# Side-chain replacements in a minibinder against a Streptomyces RidA family protein

The site on this Streptomyces RidA family protein poses a problem of mixed chemistry. Its largely helical surface sets small and bulky nonpolar residues among aspartates and glutamates, so a binder has to cover hydrophobic patches without leaving carboxylates buried and unpaired.

Target sequence: MSSDAVRRISSGGPYEDAIGYSRAVRLPNGLVLVSGCTAADGGGPYDQAVAAFGVAFDALAQAGLGPEHVVRTRMYITHARDVDDVGRAHKELFDAVRPAASMIIVSGFVDPGMVVEVEVEAFGPVGEESA

Starting minibinder, 94 residues: RRLRGRLVEVKPEDVKPKEGDFDVHAIVPIPVKDPDDPPLVLVRFSLLSEPGKKRYAILRRVSEEEDGEWFSGELSGKEYTPLATRSLVERLFR

All structures and outcomes here were computed, with each verdict coming from a predicted interface and none from an experiment. Each mutant was made from the working design, meaning the best one up to that point.

## L3V/V28M

L3V/V28M greatly improved predicted binding. In binder strand 2, Met28 kept valine's contact with target Pro67 and also reached target Phe57, while binder Val3 only grazed target Glu68. The longer side chain may have covered the nonpolar patch better, but neither replacement was tested alone. Both entered the working design.

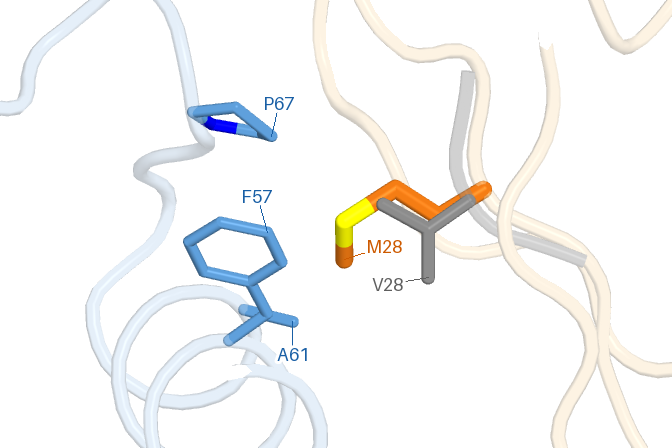
V28M beside target Phe57, Ala61 and Pro67, with the old side chain gray, the new one orange and target residues blue. Dashes in these pictures mark polar contacts in a single prediction; the text goes by what most predictions agree on, which may be fewer bonds.

## Y56Q/A57H

Predicted binding was greatly reduced by Y56Q/A57H, in binder strand 4. Tyr56 had lain across target Ala51, Gly54 and Val55 and hydrogen-bonded to Asp58. Glutamine reached only target Val50 and Ala51, binder His57 found no stable partner, and the binder shifted. Losing the ring and its hydroxyl is a plausible cause.

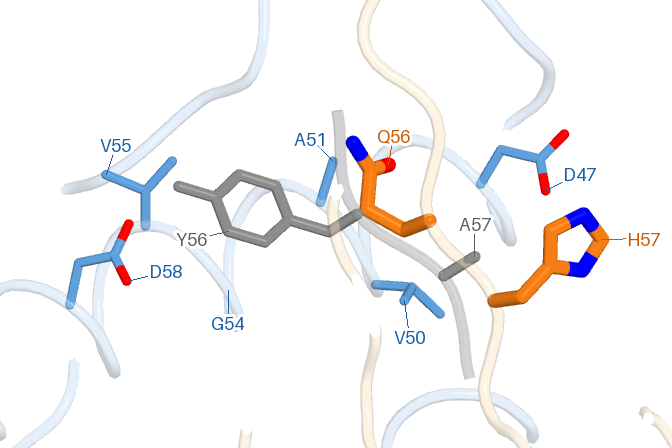
Y56Q/A57H with target Val50, Ala51, Gly54, Val55 and Asp58.

## L42I/K53Y

With L42I/K53Y, predicted binding was sharply reduced. Ile42 in binder strand 3 still met target Phe57, and the binder's loop residue Tyr53 kept the contact with target Asp41, adding a hydrogen bond to its backbone. Binder Pro31 lost target Pro67, but the contacts do not explain so large an effect.

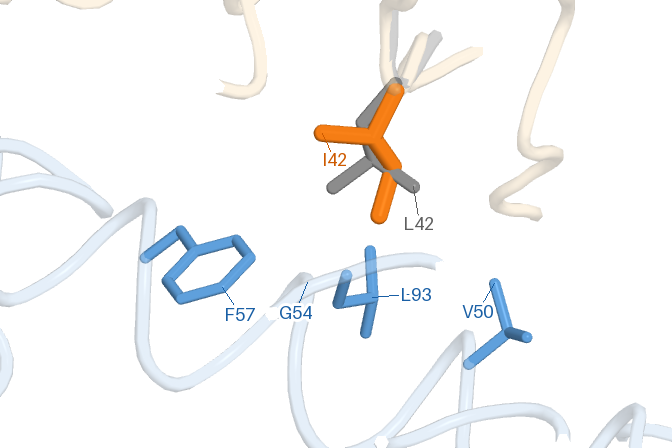
L42I among target Val50, Gly54, Phe57 and Leu93.

## Y56R/I58V

Y56R/I58V greatly reduced predicted binding. Binder Arg56 did not take over tyrosine's bond to target Asp58, despite its complementary charge. Binder Ile58 had rested against target Val50, Glu92 and Leu93, whereas the shorter valine only brushed Val50. The binder shifted, probably because strand 4 had lost much of its grip.

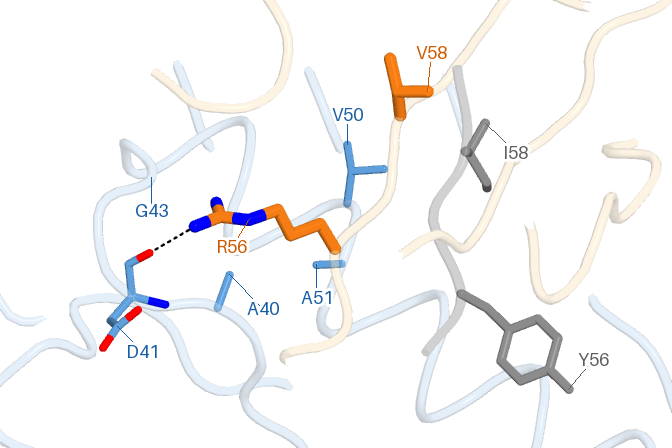
Y56R/I58V near target Asp41, Val50 and Ala51, with the old binder laid onto the new pose.

## Y56H/A57Y

The Y56H/A57Y mutant had much reduced predicted binding. The binder moved so that its new Tyr57 took over the contacts of Tyr56, including the bond to target Asp58, leaving His56 skimming target Asp41. Binder Ile58 lost target Val50. A tyrosine on this patch was apparently insufficient when its neighbors were displaced.

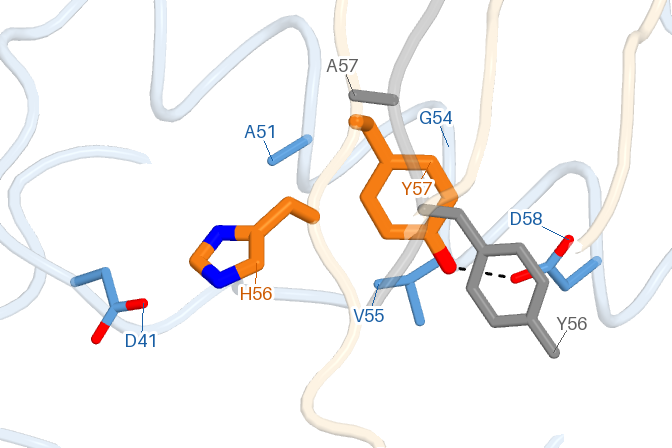
Y56H/A57Y with target Asp41, Ala51, Gly54, Val55 and Asp58, the old binder overlaid on the new pose.

## E66P/P82V

E66P/P82V improved predicted binding. Neither binder position, 66 in a loop or 82 in strand 6, held a target contact before or after. Elsewhere, binder Leu75 settled against target Asp47, and binder Ser76 gained backbone and side-chain hydrogen bonds with that aspartate. The effect may have been indirect, since moving prolines changes which shapes a backbone can adopt. Both replacements were carried forward.

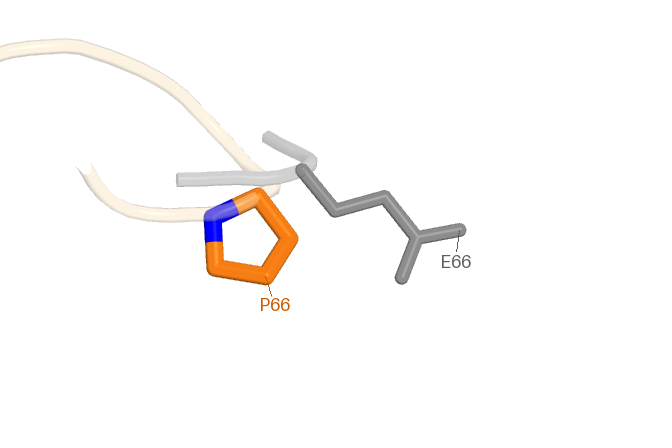
E66P, with no target residue close enough to be drawn.

## K33D/L75F

Predicted binding was essentially unchanged by K33D/L75F. Aspartate removed the binder loop's positive charge near target Arg98 and kept the contact with target Ala96. In binder strand 5, Phe75 lay against target Asp47 as leucine had, though neighboring Ser76 lost its side-chain bond there. These effects may have been small or offsetting, and the mutant was not kept.

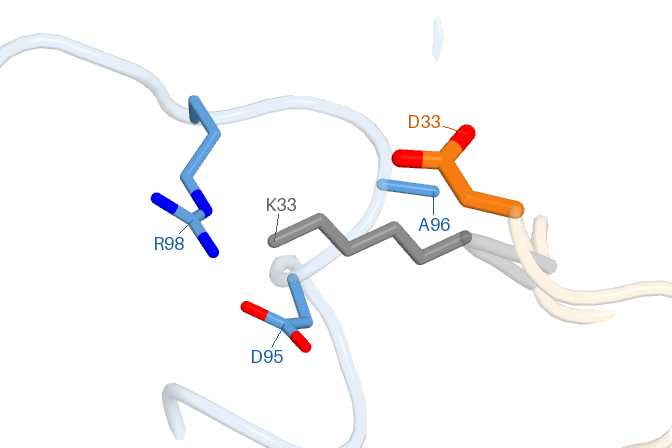
K33D beside target Asp95, Ala96 and Arg98.

## R4K/K33G

R4K/K33G left predicted binding about the same. Binder position 4 stayed at the fringe, near target Glu68. Binder Gly33 removed the like charge near target Arg98 but loosened the contact with Ala96. Relieving that repulsion again brought no evident gain, and the working design stood.

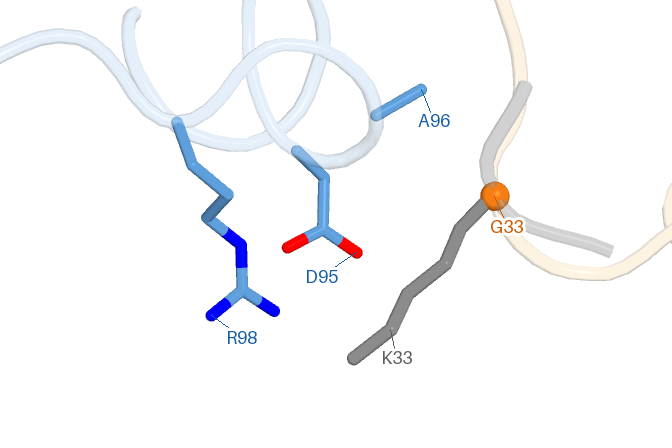
K33G beside target Asp95, Ala96 and Arg98.

## G5I/L42S

G5I/L42S reduced predicted binding. The binder's loop residue Gly5 had lightly touched target Gly66, Pro67 and Glu68, while isoleucine made no lasting contact. At binder position 42, serine lost leucine's contact with target Phe57, probably being too short and polar to cover the ring.

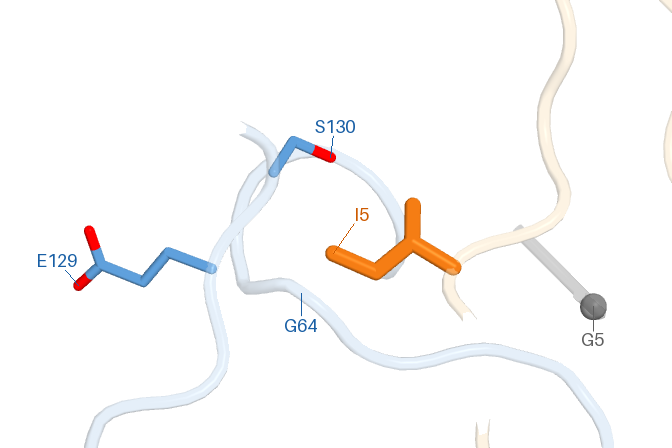
G5I near target Gly64, Glu129 and Ser130, with the old binder laid onto the new pose.

## L42H/E74L

For L42H/E74L, predicted binding was reduced. Binder His42 kept target Phe57, added Gly54 and Leu93, and hydrogen-bonded to the Val50 backbone, while binder position 74 stayed clear of the target. Burying a polar ring in nonpolar surroundings may have cost more than the added contacts returned.

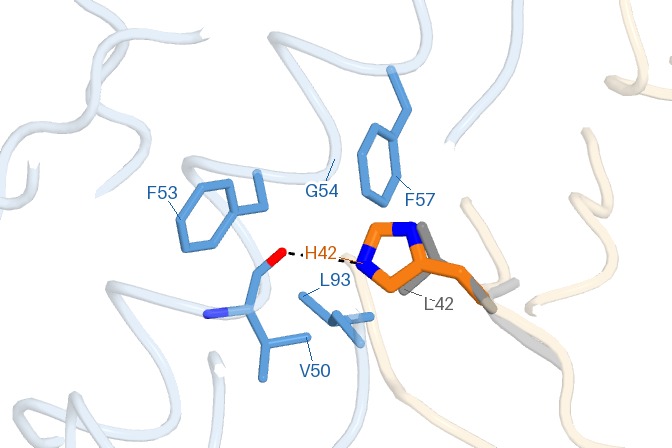
L42H among target Val50, Phe53, Gly54, Phe57 and Leu93.

## V32T/Y56K

Predicted binding was reduced with V32T/Y56K. Binder loop position 32 grazed target Ala96 either way. Binder Lys56 retained target Ala51 and Gly54 but lost Val50, Val55 and the bond to Asp58, suggesting that a flexible cation substitutes poorly for a broad ring.

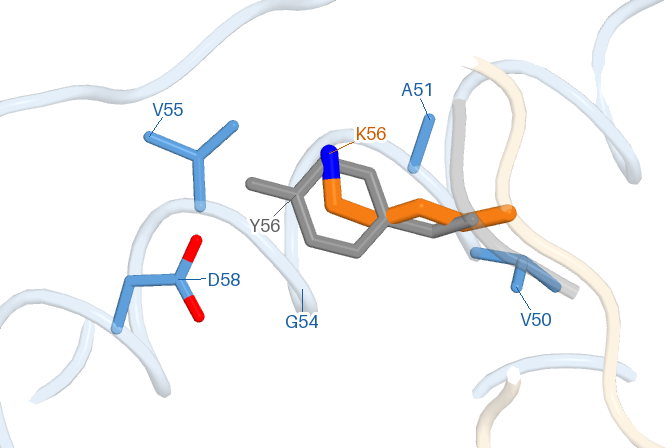
Y56K with target Val50, Ala51, Gly54, Val55 and Asp58.

## L42E/I58S

L42E/I58S greatly reduced predicted binding. The binder could not be placed reliably, so its new contacts are unknown. The original side chains had covered target Phe57, Val50, Glu92 and Leu93, and a carboxylate and a small hydroxyl presumably suited that mostly nonpolar surface badly.

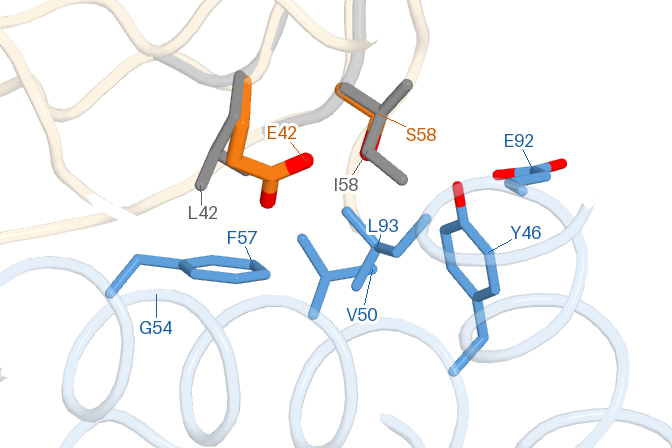
L42E/I58S laid onto the earlier design's pose, near target Val50, Phe57, Glu92 and Leu93.

## R6S/M28V

After R6S/M28V, predicted binding was effectively unchanged. Binder Ser6 traded arginine's contacts with target Ala61 and Gly64 for glancing ones along the target's Gly64 to Gly66 loop. Restoring binder Val28 gave up target Phe57, which cautions against crediting the earlier gain to methionine alone. The working design kept Arg6 and Met28.

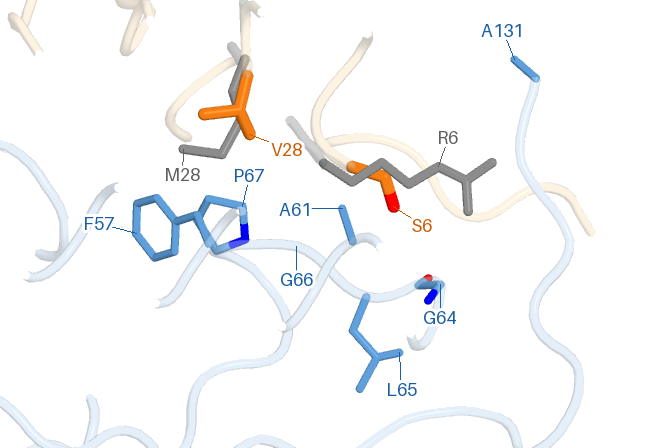
R6S/M28V with target Phe57, Ala61, Gly64 and Pro67.

## L7E/L40Y

L7E/L40Y reduced predicted binding. The binder's loop residue Leu7 had leaned on target Phe57 and Asp58, whereas glutamate put a negative charge beside Asp58. Binder Tyr40 made firmer contact with target Glu92, and binder Arg60 gained a salt bridge to it, but repulsion and lost packing probably outweighed these gains.

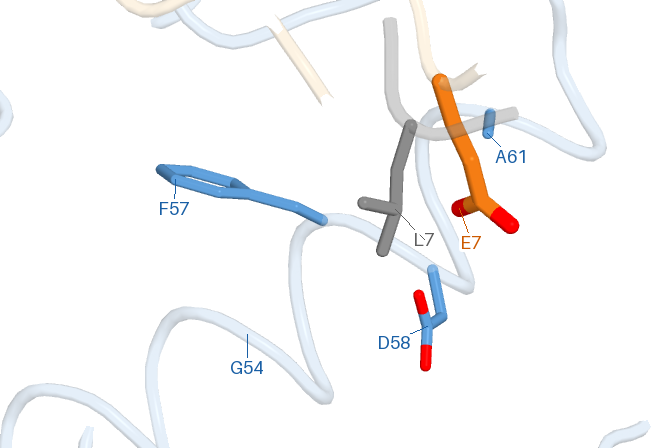
L7E beside target Gly54, Phe57, Asp58 and Ala61.

## M28I/A57Y

The M28I/A57Y mutant showed reduced predicted binding. Binder Ile28 kept target Phe57 and Pro67, and binder Tyr57 only brushed target Val50, as alanine had. These contacts offer little explanation, although binder Tyr56 lost target Val50, hinting at a disturbance from its bulkier neighbor.

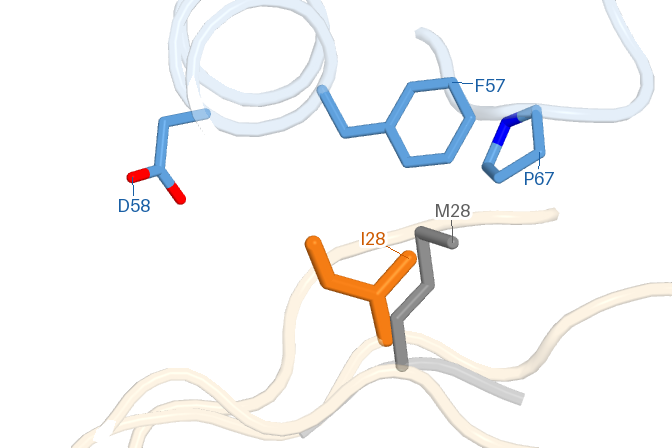
M28I beside target Phe57, Asp58 and Pro67.

## V3H/Y56T

Predicted binding was strongly reduced by V3H/Y56T. Binder position 3 had no stable contact in either form. Binder Thr56 kept target Val50 and Ala51 but lost Gly54, Val55 and Asp58, its hydroxyl presumably sitting too close to the backbone to stand in for tyrosine's.

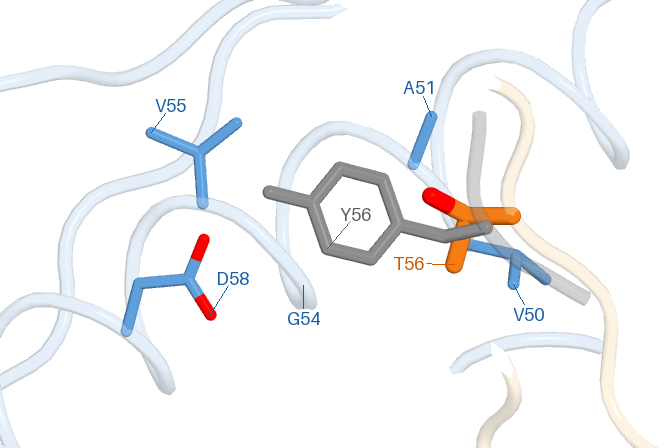
Y56T with target Val50, Ala51, Gly54, Val55 and Asp58.

## R6V/Y56M

R6V/Y56M greatly reduced predicted binding. Binder Val6 lost arginine's contacts with target Ala61 and Gly64. Binder Met56 covered only target Ala51 and Gly54 and had no hydrogen-bond donor for Asp58, suggesting that hydrophobicity alone was insufficient here.

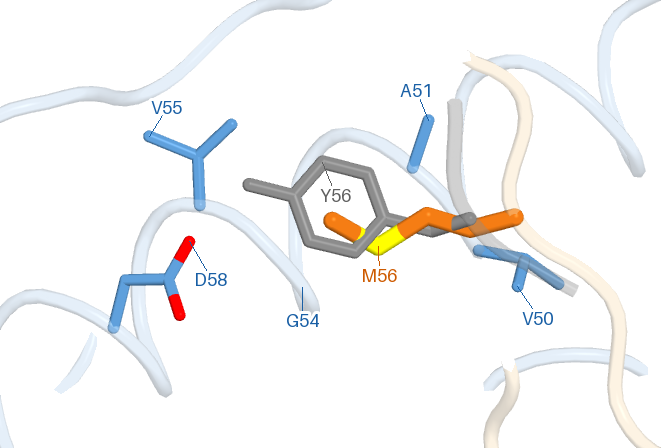
Y56M with target Val50, Ala51, Gly54, Val55 and Asp58.

## R44N/S76V

With R44N/S76V, predicted binding was greatly reduced. Asn44 in binder strand 3 lost arginine's salt bridge to target Asp58, and the binder's loop residue Val76 lost serine's hydrogen bonds with target Asp47. Both carboxylates lost partners at once, so their contributions cannot be separated.

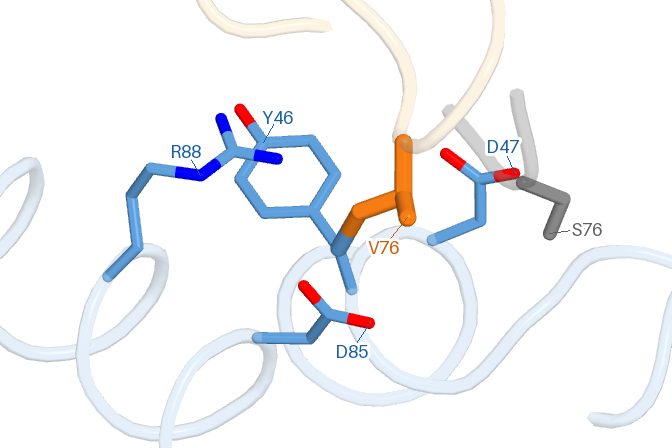
S76V near target Tyr46, Asp47, Asp85 and Arg88, with the old binder laid onto the new pose.

## The final design

The best design overall carried L3V/V28M/E66P/P82V, and its predicted binding was greatly improved over the start, with a confidently modelled interface.

Final sequence: RRVRGRLVEVKPEDVKPKEGDFDVHAIMPIPVKDPDDPPLVLVRFSLLSEPGKKRYAILRRVSEEPDGEWFSGELSGKEYTVLATRSLVERLFR

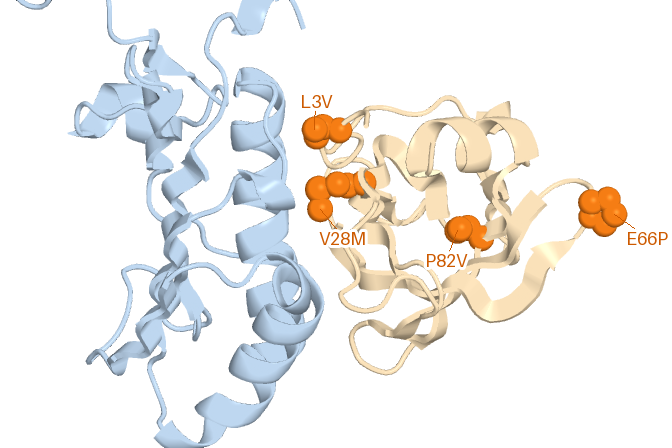
The whole final complex, with the target pale blue, the binder pale orange and side chains that differ from the start as orange spheres.

## What this target wants from a binder

Replacements always came in pairs, so preferences at single positions are inferences. The predictions most consistently favor tyrosine at binder position 56, where the ring covers target Val50, Ala51, Gly54 and Val55 and the hydroxyl reaches Asp58. Every mutant that replaced it had reduced predicted binding, as did every mutant that replaced binder Leu42, even with isoleucine.

Around that tyrosine, the predictions favor nonpolar cover: binder Leu7 and Leu42 on target Phe57, binder Ile58 on target Val50 and Leu93, and methionine or valine at binder position 28 on target Pro67. They also favor well-placed partners for the carboxylates, with binder Arg44 at target Asp58 and binder Ser76 at target Asp47. Binder positions 4, 33 and 75 tolerated the changes tried, and positions away from the interface were worth varying.

The predictions argue against polar side chains at binder position 42, smaller ones at 58, a negative charge beside target Asp58, and moving the binder's tyrosine along strand 4.